# Antibody Fv variants against the B5 domain of phenylalanine–tRNA ligase

The target was the B5 domain of the Helicobacter pylori phenylalanine–tRNA ligase beta subunit: LKDRTLTFQLEDITEILGLAVEKEKIQGILKNLGFKVSVKEPNSKPQILEVIAPNFRHDIKTIQDIAEEILRFVGIDNLVS

The starting Fv, numbered sequentially along each chain, was: VH: QVQLQESGPGLVKPSETLSLTCTVSGFSVGDYAHHWVRQAPGKGLEWLGVITILRYAFYNTPFTSRLTISVDTSKNQFSLKLSSVTAADTAVYYCARNSYYSLAHWGQGTLVTVSS VL: EIVLTQSPDFQSVTPKEKVTITCRASQSSSLPVHWYQQKPDQSPKLLIKHTSKLESGIPSRFSGSGSGTDFTLTINSLEAEDAATYYCQQASINGITFGQGTKLEIK

Structure prediction before any mutation:
Amino acid sequence: LKDRTLTFQLEDITEILGLAVEKEKIQGILKNLGFKVSVKEPNSKPQILEVIAPNFRHDIKTIQDIAEEILRFVGIDNLVS
Amino acid sequence: QVQLQESGPGLVKPSETLSLTCTVSGFSVGDYAHHWVRQAPGKGLEWLGVITILRYAFYNTPFTSRLTISVDTSKNQFSLKLSSVTAADTAVYYCARNSYYSLAHWGQGTLVTVSS
Amino acid sequence: EIVLTQSPDFQSVTPKEKVTITCRASQSSSLPVHWYQQKPDQSPKLLIKHTSKLESGIPSRFSGSGSGTDFTLTINSLEAEDAATYYCQQASINGITFGQGTKLEIK
């Protein structure tokens, strides 16, 4: 089985979150969770992220799934759902 | 076209729950994150919290134990409940729509007075 | 937690003068600052987004700049209608923070 690749604009994640998260923190969080992360054309606007999810993560299919992983990591003490 | 409108009681007794609704039009409430902001008379703006597109809520630290923000997509509304209010909670309450870290669309505000 | 401190708290100004309002963040970051104008009994109005981008419909006499911890709003030739309270705002992973406000009055 192949790992799943997702490509998205950095700004789209922050719009879903409604909170500002610096690019470096997003990359760090995702790397700590086992994702491979790269920045496509690092000087482009908008900045594009490529995220490779491990194939055993069947729950990761969309940008919203990535955003939810970020929310769990950064918002634990302040999260109410 | 894009509009947000706060509604709810203007007077709330101490120790009770302040409950407000923001009705939105010109867009679907579920497509954006939304904020509540308040302003005590003669004072500055105070952020209360946000409800995200994913339906998770984040609250400003002083309010984490008393504040609930929720969304009702069928009514195109989002809501605020603030429990155990005191006179210090007297303020104009605004709802606002998130757009890339800024707040370009605000409701007109509704004054809530906490008094016996 | 980020604290935004504006300066001055209050300023009495003469029309046509250049006015500068500063906003200092307690922590340095790459995150932008936004500026709002609020007149009595009105909702805040977004003037400048993303530190320096003028919002549609806002007069070009308003401008913003800054980075790191220090941000400024400039009114290049004050009009009487610019008498208002001004707020800076920054968003982070902890939510939104507003500065305490700067009130401008006409002399």

All structures and effects on binding were computational predictions, not measurements.

Trial 1. Once VH L54I and VH N98G were made, the predicted interaction with the target was undermined. In CDR-H2, VH L54 had rested against target I16, A67 and E68, while in CDR-H3, VH N98 had hydrogen-bonded to target E15. The variant could not be placed reliably on the target. Isoleucine branches closer to the backbone than leucine, and glycine has no side chain to make the bond, so either replacement could have been responsible. Neither was kept.

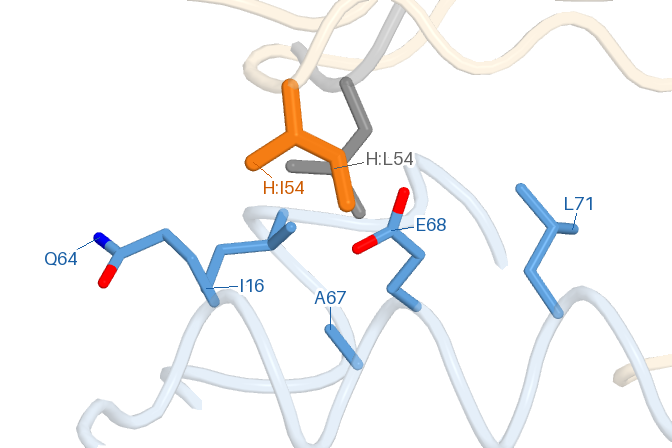
VH L54I beside target I16, Q64, A67, E68 and L71, with the old side chain gray, the new one orange and target residues blue. In every panel, a dashed line is a polar contact in that particular model; a bond that most other predictions lack is treated as absent in the text.

Trial 2. When the binder took on VH T52N, its predicted engagement with the target was greatly enhanced. The threonine in CDR-H2 had simply leaned on target L17. Asparagine kept that contact and added a hydrogen bond to the backbone of the same residue. Its amide probably reached a main-chain group, exposed where the target helix ends, that the shorter threonine could not. This variant became the parent sequence.

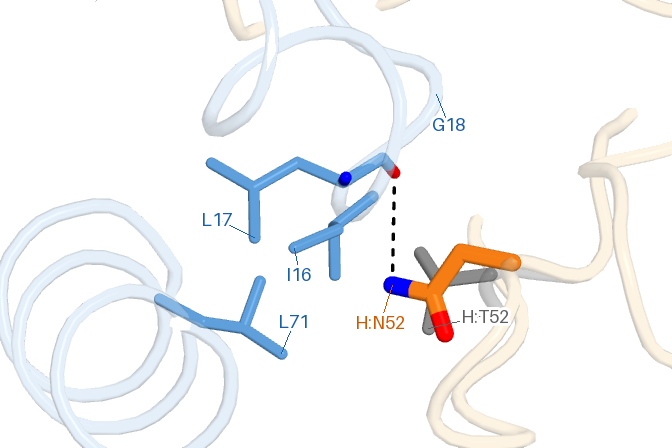
VH T52N with target I16, L17, G18 and L71.

Trial 3. The read on VH I53K was probably no real difference in predicted affinity. Both isoleucine and lysine lay against target I16 and shared a backbone-to-backbone hydrogen bond with it. Such a bond needs no particular side chain, and the hydrocarbon stem of lysine could plausibly stand in for isoleucine. The parent sequence was unchanged.

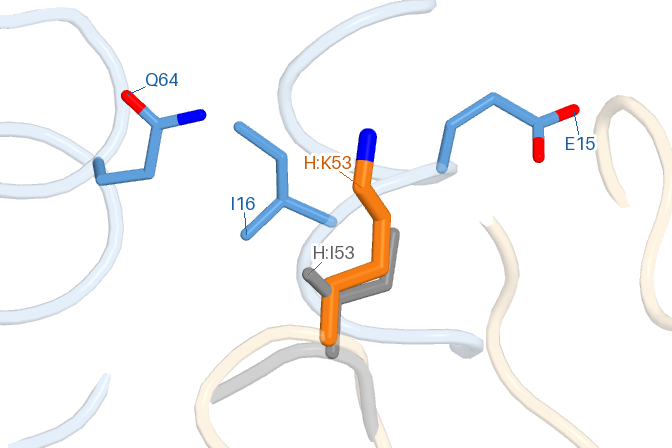
VH I53K near target E15, I16 and Q64.

Trial 4. With VH L54F present, the binder's hold on the target was predicted to loosen. Phenylalanine retained the leucine's contacts with target I16, Q64, A67 and E68 and also reached target L71. Elsewhere, however, hydrogen bonds disappeared between VH I53 and target I16, VH Y56 and target E68, and the VL S30 backbone and target E22. The larger ring may have shifted the Fv on these helices, and it was not kept.

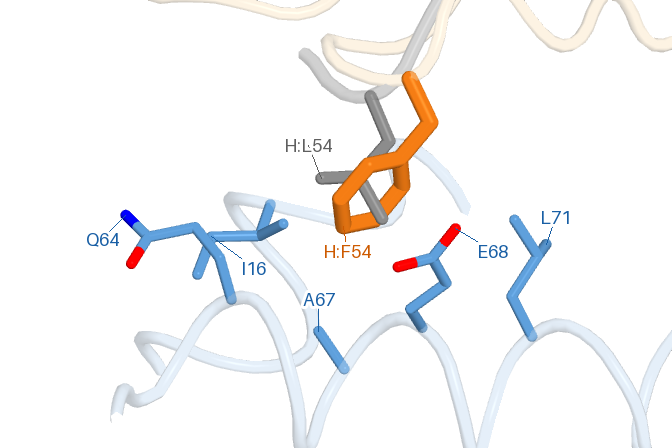
VH L54F among target I16, Q64, A67, E68 and L71.

Trial 5. Once VH R55L was made, the modelled interaction was preserved much as in the parent sequence. This CDR-H2 arginine had only grazed target S81, and leucine made no consistent contact. The position apparently lay too far from the target for its charge or shape to matter much. Arginine stayed.

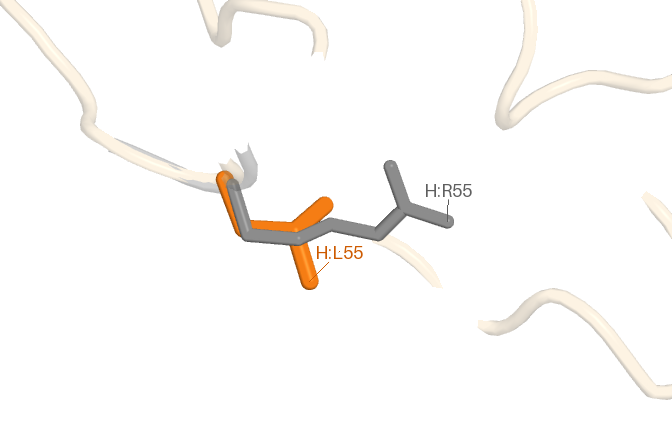
VH R55L, with no target residue close enough to be drawn.

Trial 6. When the binder took on VH N52W, its predicted engagement was severely impaired. Asparagine had both touched target L17 and hydrogen-bonded to its backbone, whereas the tryptophan variant had no dependable binding arrangement. The indole was probably too large for a site so close to the target main chain. The replacement was dropped.

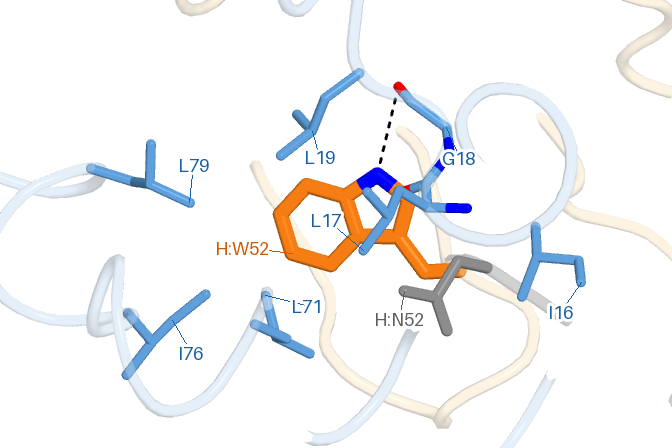
VH N52W with target I16, L17, G18, L19 and L71.

Trial 7. For VH L54Q, the prediction was a large loss in affinity. Glutamine still met target I16 and E68 and formed a hydrogen bond to the backbone of target Q64, but it lost the leucine's close packing against target Q64 and A67. Burying an amide beside nonpolar side chains likely cost more than the new bond returned. The parent sequence kept leucine.

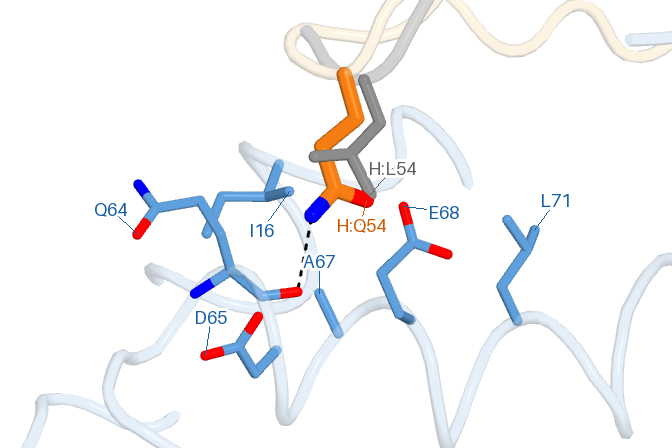
VH L54Q among target I16, Q64, A67 and E68.

Trial 8. With VH V50T present, the binder's grip was expected to hold. The CDR-H2 valine had lightly brushed target G18 and L19, and the similarly shaped threonine brushed only G18. The VH Y59 backbone gained a hydrogen bond to target N78, while VL S92 lost its backbone bond to target A20. These shifts may have offset each other, and valine was retained.

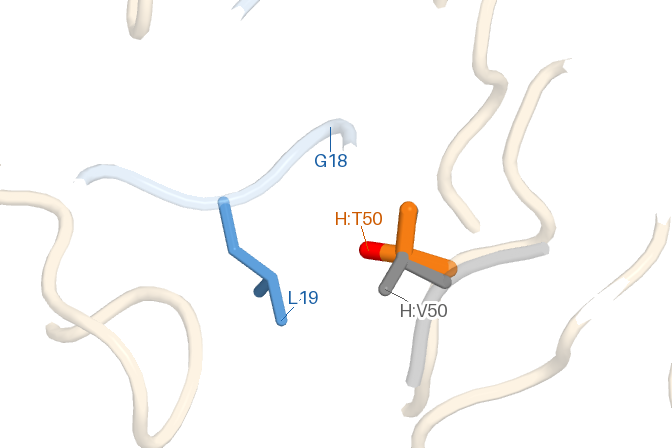
VH V50T next to target G18 and L19.

Trial 9. Once VH N52Y and VH Y100L were made, the predicted interaction was badly undermined. VH N52 had bonded to the backbone of target L17. VH Y100, in CDR-H3, had lain across target E11 and E15, with a hydrogen bond from its backbone to E15. No trustworthy placement emerged for the variant. A ring at VH 52 was a plausible cause, given trial 6, but the replacements were not tested separately. Both were discarded.

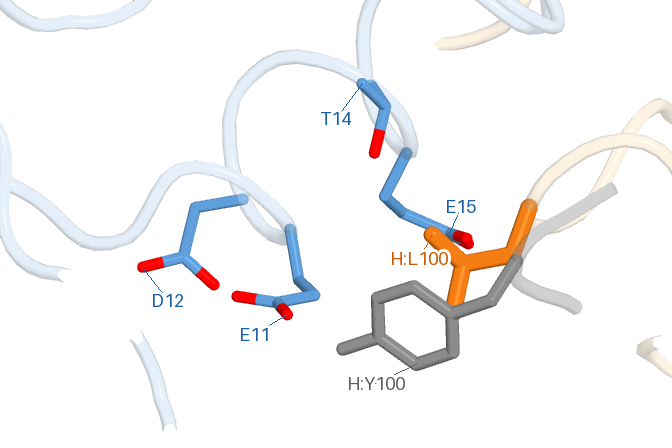
VH Y100L beside target E11, D12, T14 and E15.

Trial 10. When the binder took on VL S30D, its computed engagement was essentially preserved. The CDR-L1 serine had hydrogen-bonded to target E22 through both its backbone and its side chain. Aspartate kept only the backbone bond and placed a negative charge near that glutamate. The contacts did not explain why this cost so little, although solvent may screen the charges at a loop. Serine stayed in the parent sequence.

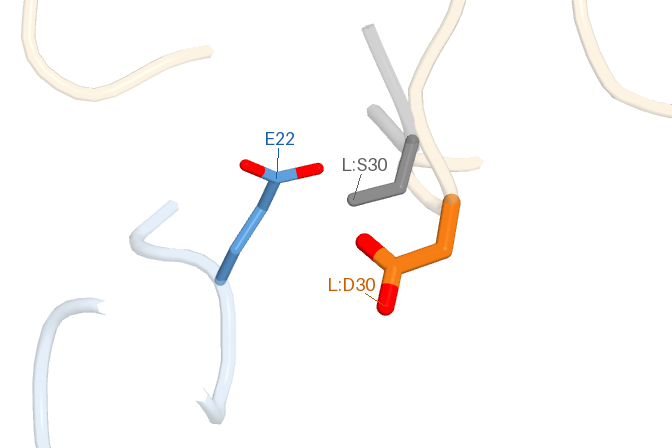
VL S30D next to target E22.

Trial 11. The read on VL S92N together with VL I93E was a gain in predicted affinity. Both CDR-L3 positions kept their backbone-to-backbone hydrogen bonds with target A20. At VL 93, isoleucine had touched target V21 and V74, while glutamate lay against target K25 and V74 and formed a salt bridge with K25. That charge pairing may have outweighed the nearness of acidic target D77, though this trial could not divide the credit. Both replacements entered the parent sequence.

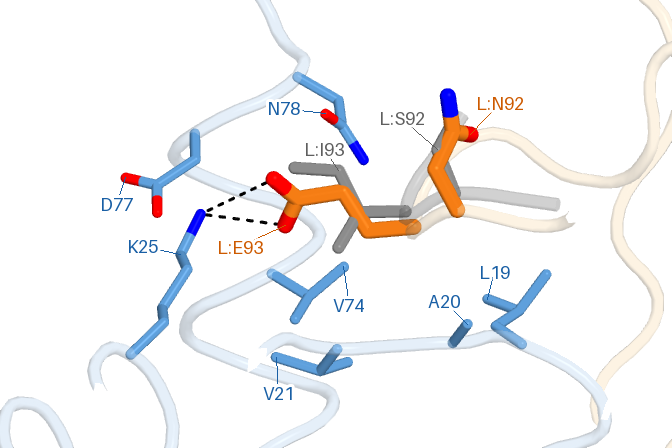
VL I93E and VL S92N with target A20, V21, K25, V74 and D77.

Trial 12. With VH Y56F and VL N92S present, the binder's modelled hold stayed about the same. Removing the hydroxyl at VH 56 removed a hydrogen bond to target E68, but the ring still rested on target L71. Serine at VL 92 made the same backbone bond to target A20 as asparagine. Unless the two effects cancelled, neither mattered much, which pointed to VL I93E as the likelier source of the previous gain. The parent sequence was left as it was.

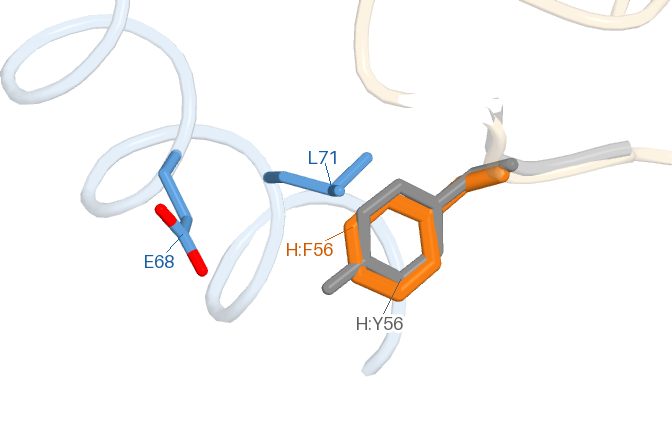
VH Y56F beside target E68 and L71.

Trial 13. Once VH A33H was made, the computed interaction was sharply weakened. This CDR-H1 alanine had made only glancing contact with target E15 and G18, yet with histidine the Fv could not be positioned with any certainty. Sparse contact did not seem to mean spare room, and the imidazole probably crowded the end of the target helix. Alanine was retained.

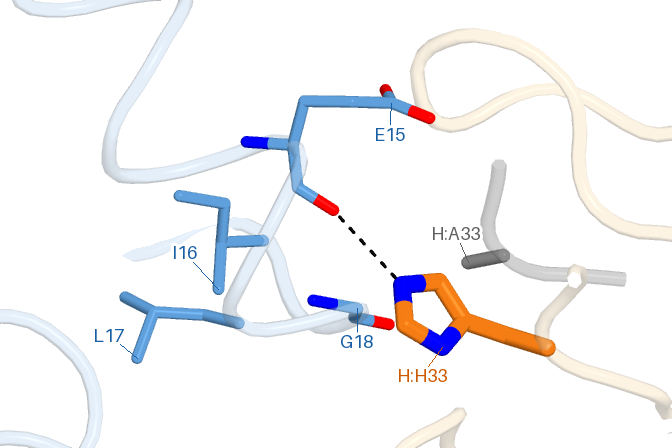
VH A33H near target E15, I16, L17 and G18.

Trial 14. When the binder took on VH N52I, its predicted engagement was heavily impaired, and the modelled complex was too uncertain to assign contacts. Isoleucine is close to asparagine in size, but its side chain cannot hydrogen-bond to the backbone of target L17, and it branches early like the starting threonine. The position therefore seemed to depend on polarity and shape as well as size. The replacement was not carried forward.

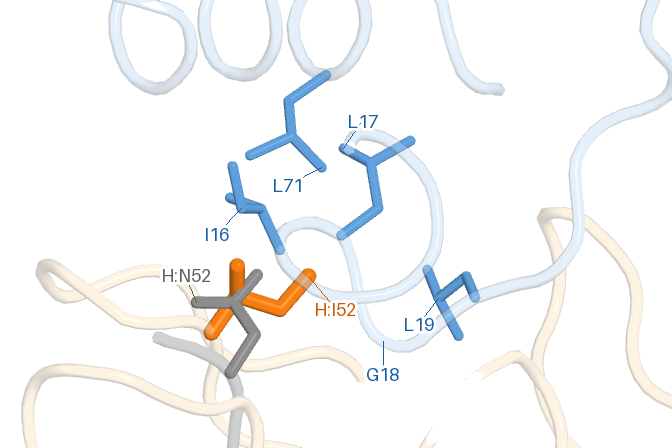
VH N52I with target I16, L17, G18, L19 and L71.

Trial 15. For VH Y100K together with VL L31Y, the prediction was a loss in affinity. Lysine formed a salt bridge with target E11 and kept the backbone bond to target E15, but gave up the ring's contact with E15 and its hydrogen bond to target D12. VH N98 also lost its bond to target E15. At VL 31, tyrosine extended the leucine's contact with target E22 to target A20 and V21. VH F58 newly touched target G75, and VH Y101 gained a hydrogen bond to target T14 and contact with target L19. The losses along the acidic helix may have outweighed these additions, but neither replacement was isolated, and neither was kept.

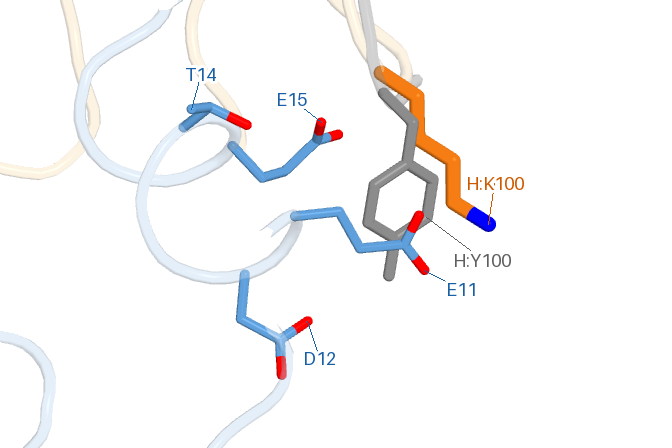
VH Y100K beside target E11, D12, T14 and E15.

Trial 16. With VH A33F present, the binder's hold was predicted to loosen greatly. Where alanine had just reached target E15 and G18, phenylalanine left the Fv without a credible position on the target. A nonpolar ring thus fared like the polar ring of histidine, suggesting that bulk was the shared problem. The parent sequence kept alanine.

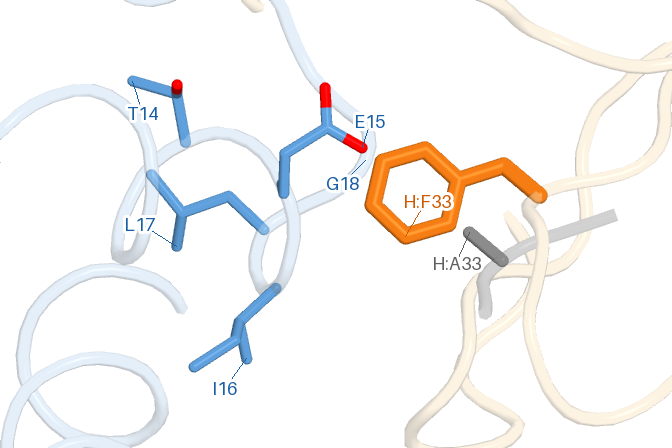
VH A33F near target T14, E15, I16, L17 and G18.

Trial 17. Once VL N92Y and VL E93R were made, the predicted interaction was severely undermined. Both positions lost their backbone bonds to target A20, and the tyrosine found no lasting contact. Arginine lost the glutamate's packing against target K25 and V74 and exchanged the salt bridge for a like charge near K25. VH Y100 also lost its bond to target D12. Repulsion, added bulk or both may have pushed CDR-L3 off the target loop, and the pair was dropped.

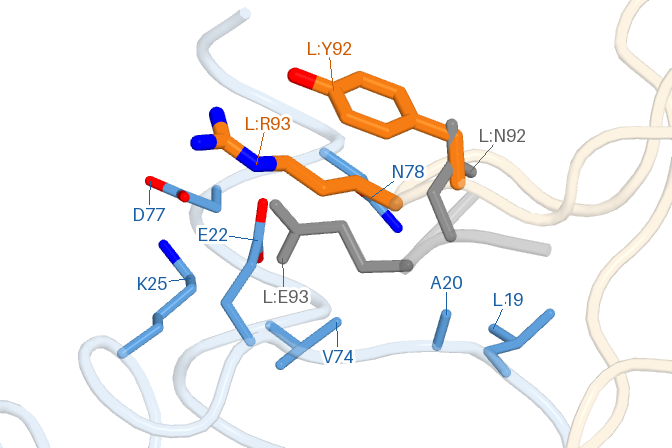
VL E93R and VL N92Y with target A20, E22, K25, V74 and D77.

Trial 18. When the binder took on VH Y101G, its predicted engagement was enhanced. The CDR-H3 tyrosine had lain against target T14 and A20, whereas glycine only skimmed T14. VH F58 gained contact with target G75, and VH Y100 lost its hydrogen bond to target D12. These contacts did not readily explain the gain, although removing the ring or freeing the backbone may have let the Fv settle more comfortably. The replacement was kept.

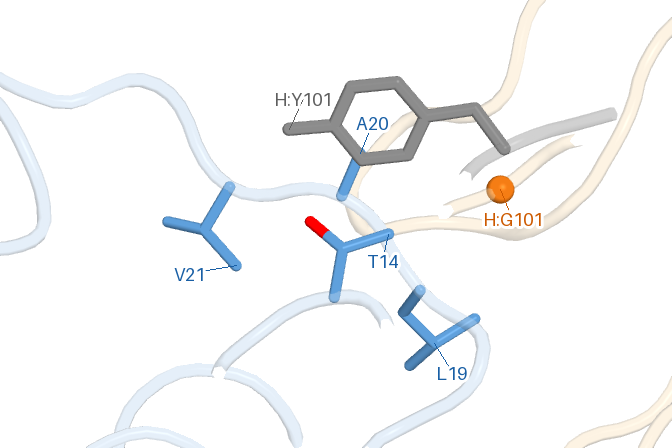
VH Y101G near target T14, L19, A20 and V21.

The best design overall carried VH T52N, VH Y101G, VL S92N and VL I93E. It had a confidently modelled interface and ranked far above the starting Fv in predicted binding. Its sequence was: VH: QVQLQESGPGLVKPSETLSLTCTVSGFSVGDYAHHWVRQAPGKGLEWLGVINILRYAFYNTPFTSRLTISVDTSKNQFSLKLSSVTAADTAVYYCARNSYGSLAHWGQGTLVTVSS VL: EIVLTQSPDFQSVTPKEKVTITCRASQSSSLPVHWYQQKPDQSPKLLIKHTSKLESGIPSRFSGSGSGTDFTLTINSLEAEDAATYYCQQANENGITFGQGTKLEIK

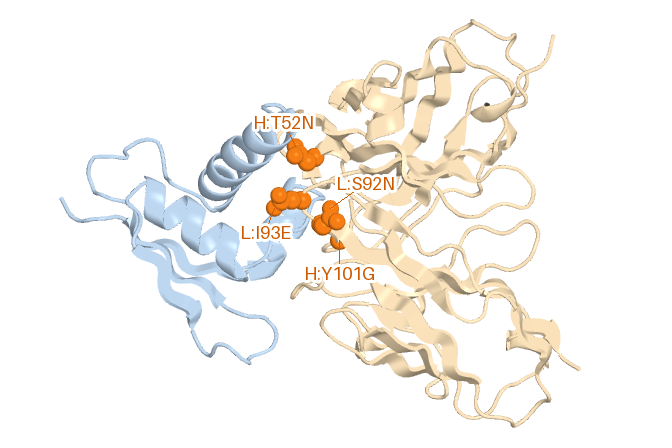
The whole final complex, with the target pale blue, the binder pale orange and the side chains that differ from the start as orange spheres.

The predictions favored a binder that hydrogen-bonded to the target backbone from I16 to A20, where a helix runs into a loop. In CDR-H2, this meant asparagine at VH 52 to reach the main chain of target L17, supported by leucine at VH 54 between the helices and aromatic rings at VH 56 and VH 58 against target L71. In CDR-L3, it meant backbone bonds from VL 92 and VL 93 to target A20, probably helped by glutamate at VL 93 facing target K25. VH N98 and VH Y100 held target E15, though they were only replaced in pairs with other positions, and VL S30 and VL L31 met target E22. Small residues were preferred at VH 33 and VH 101.

The predictions disfavored rings at VH 33, bulky or nonpolar side chains at VH 52, and an aromatic or polar residue at VH 54. They also disfavored tyrosine at VL 92 combined with a positive charge at VL 93. The replacements tried at VH 50, VH 53, VH 55 and VL 30, where contact was marginal or a backbone bond survived, made little predicted difference.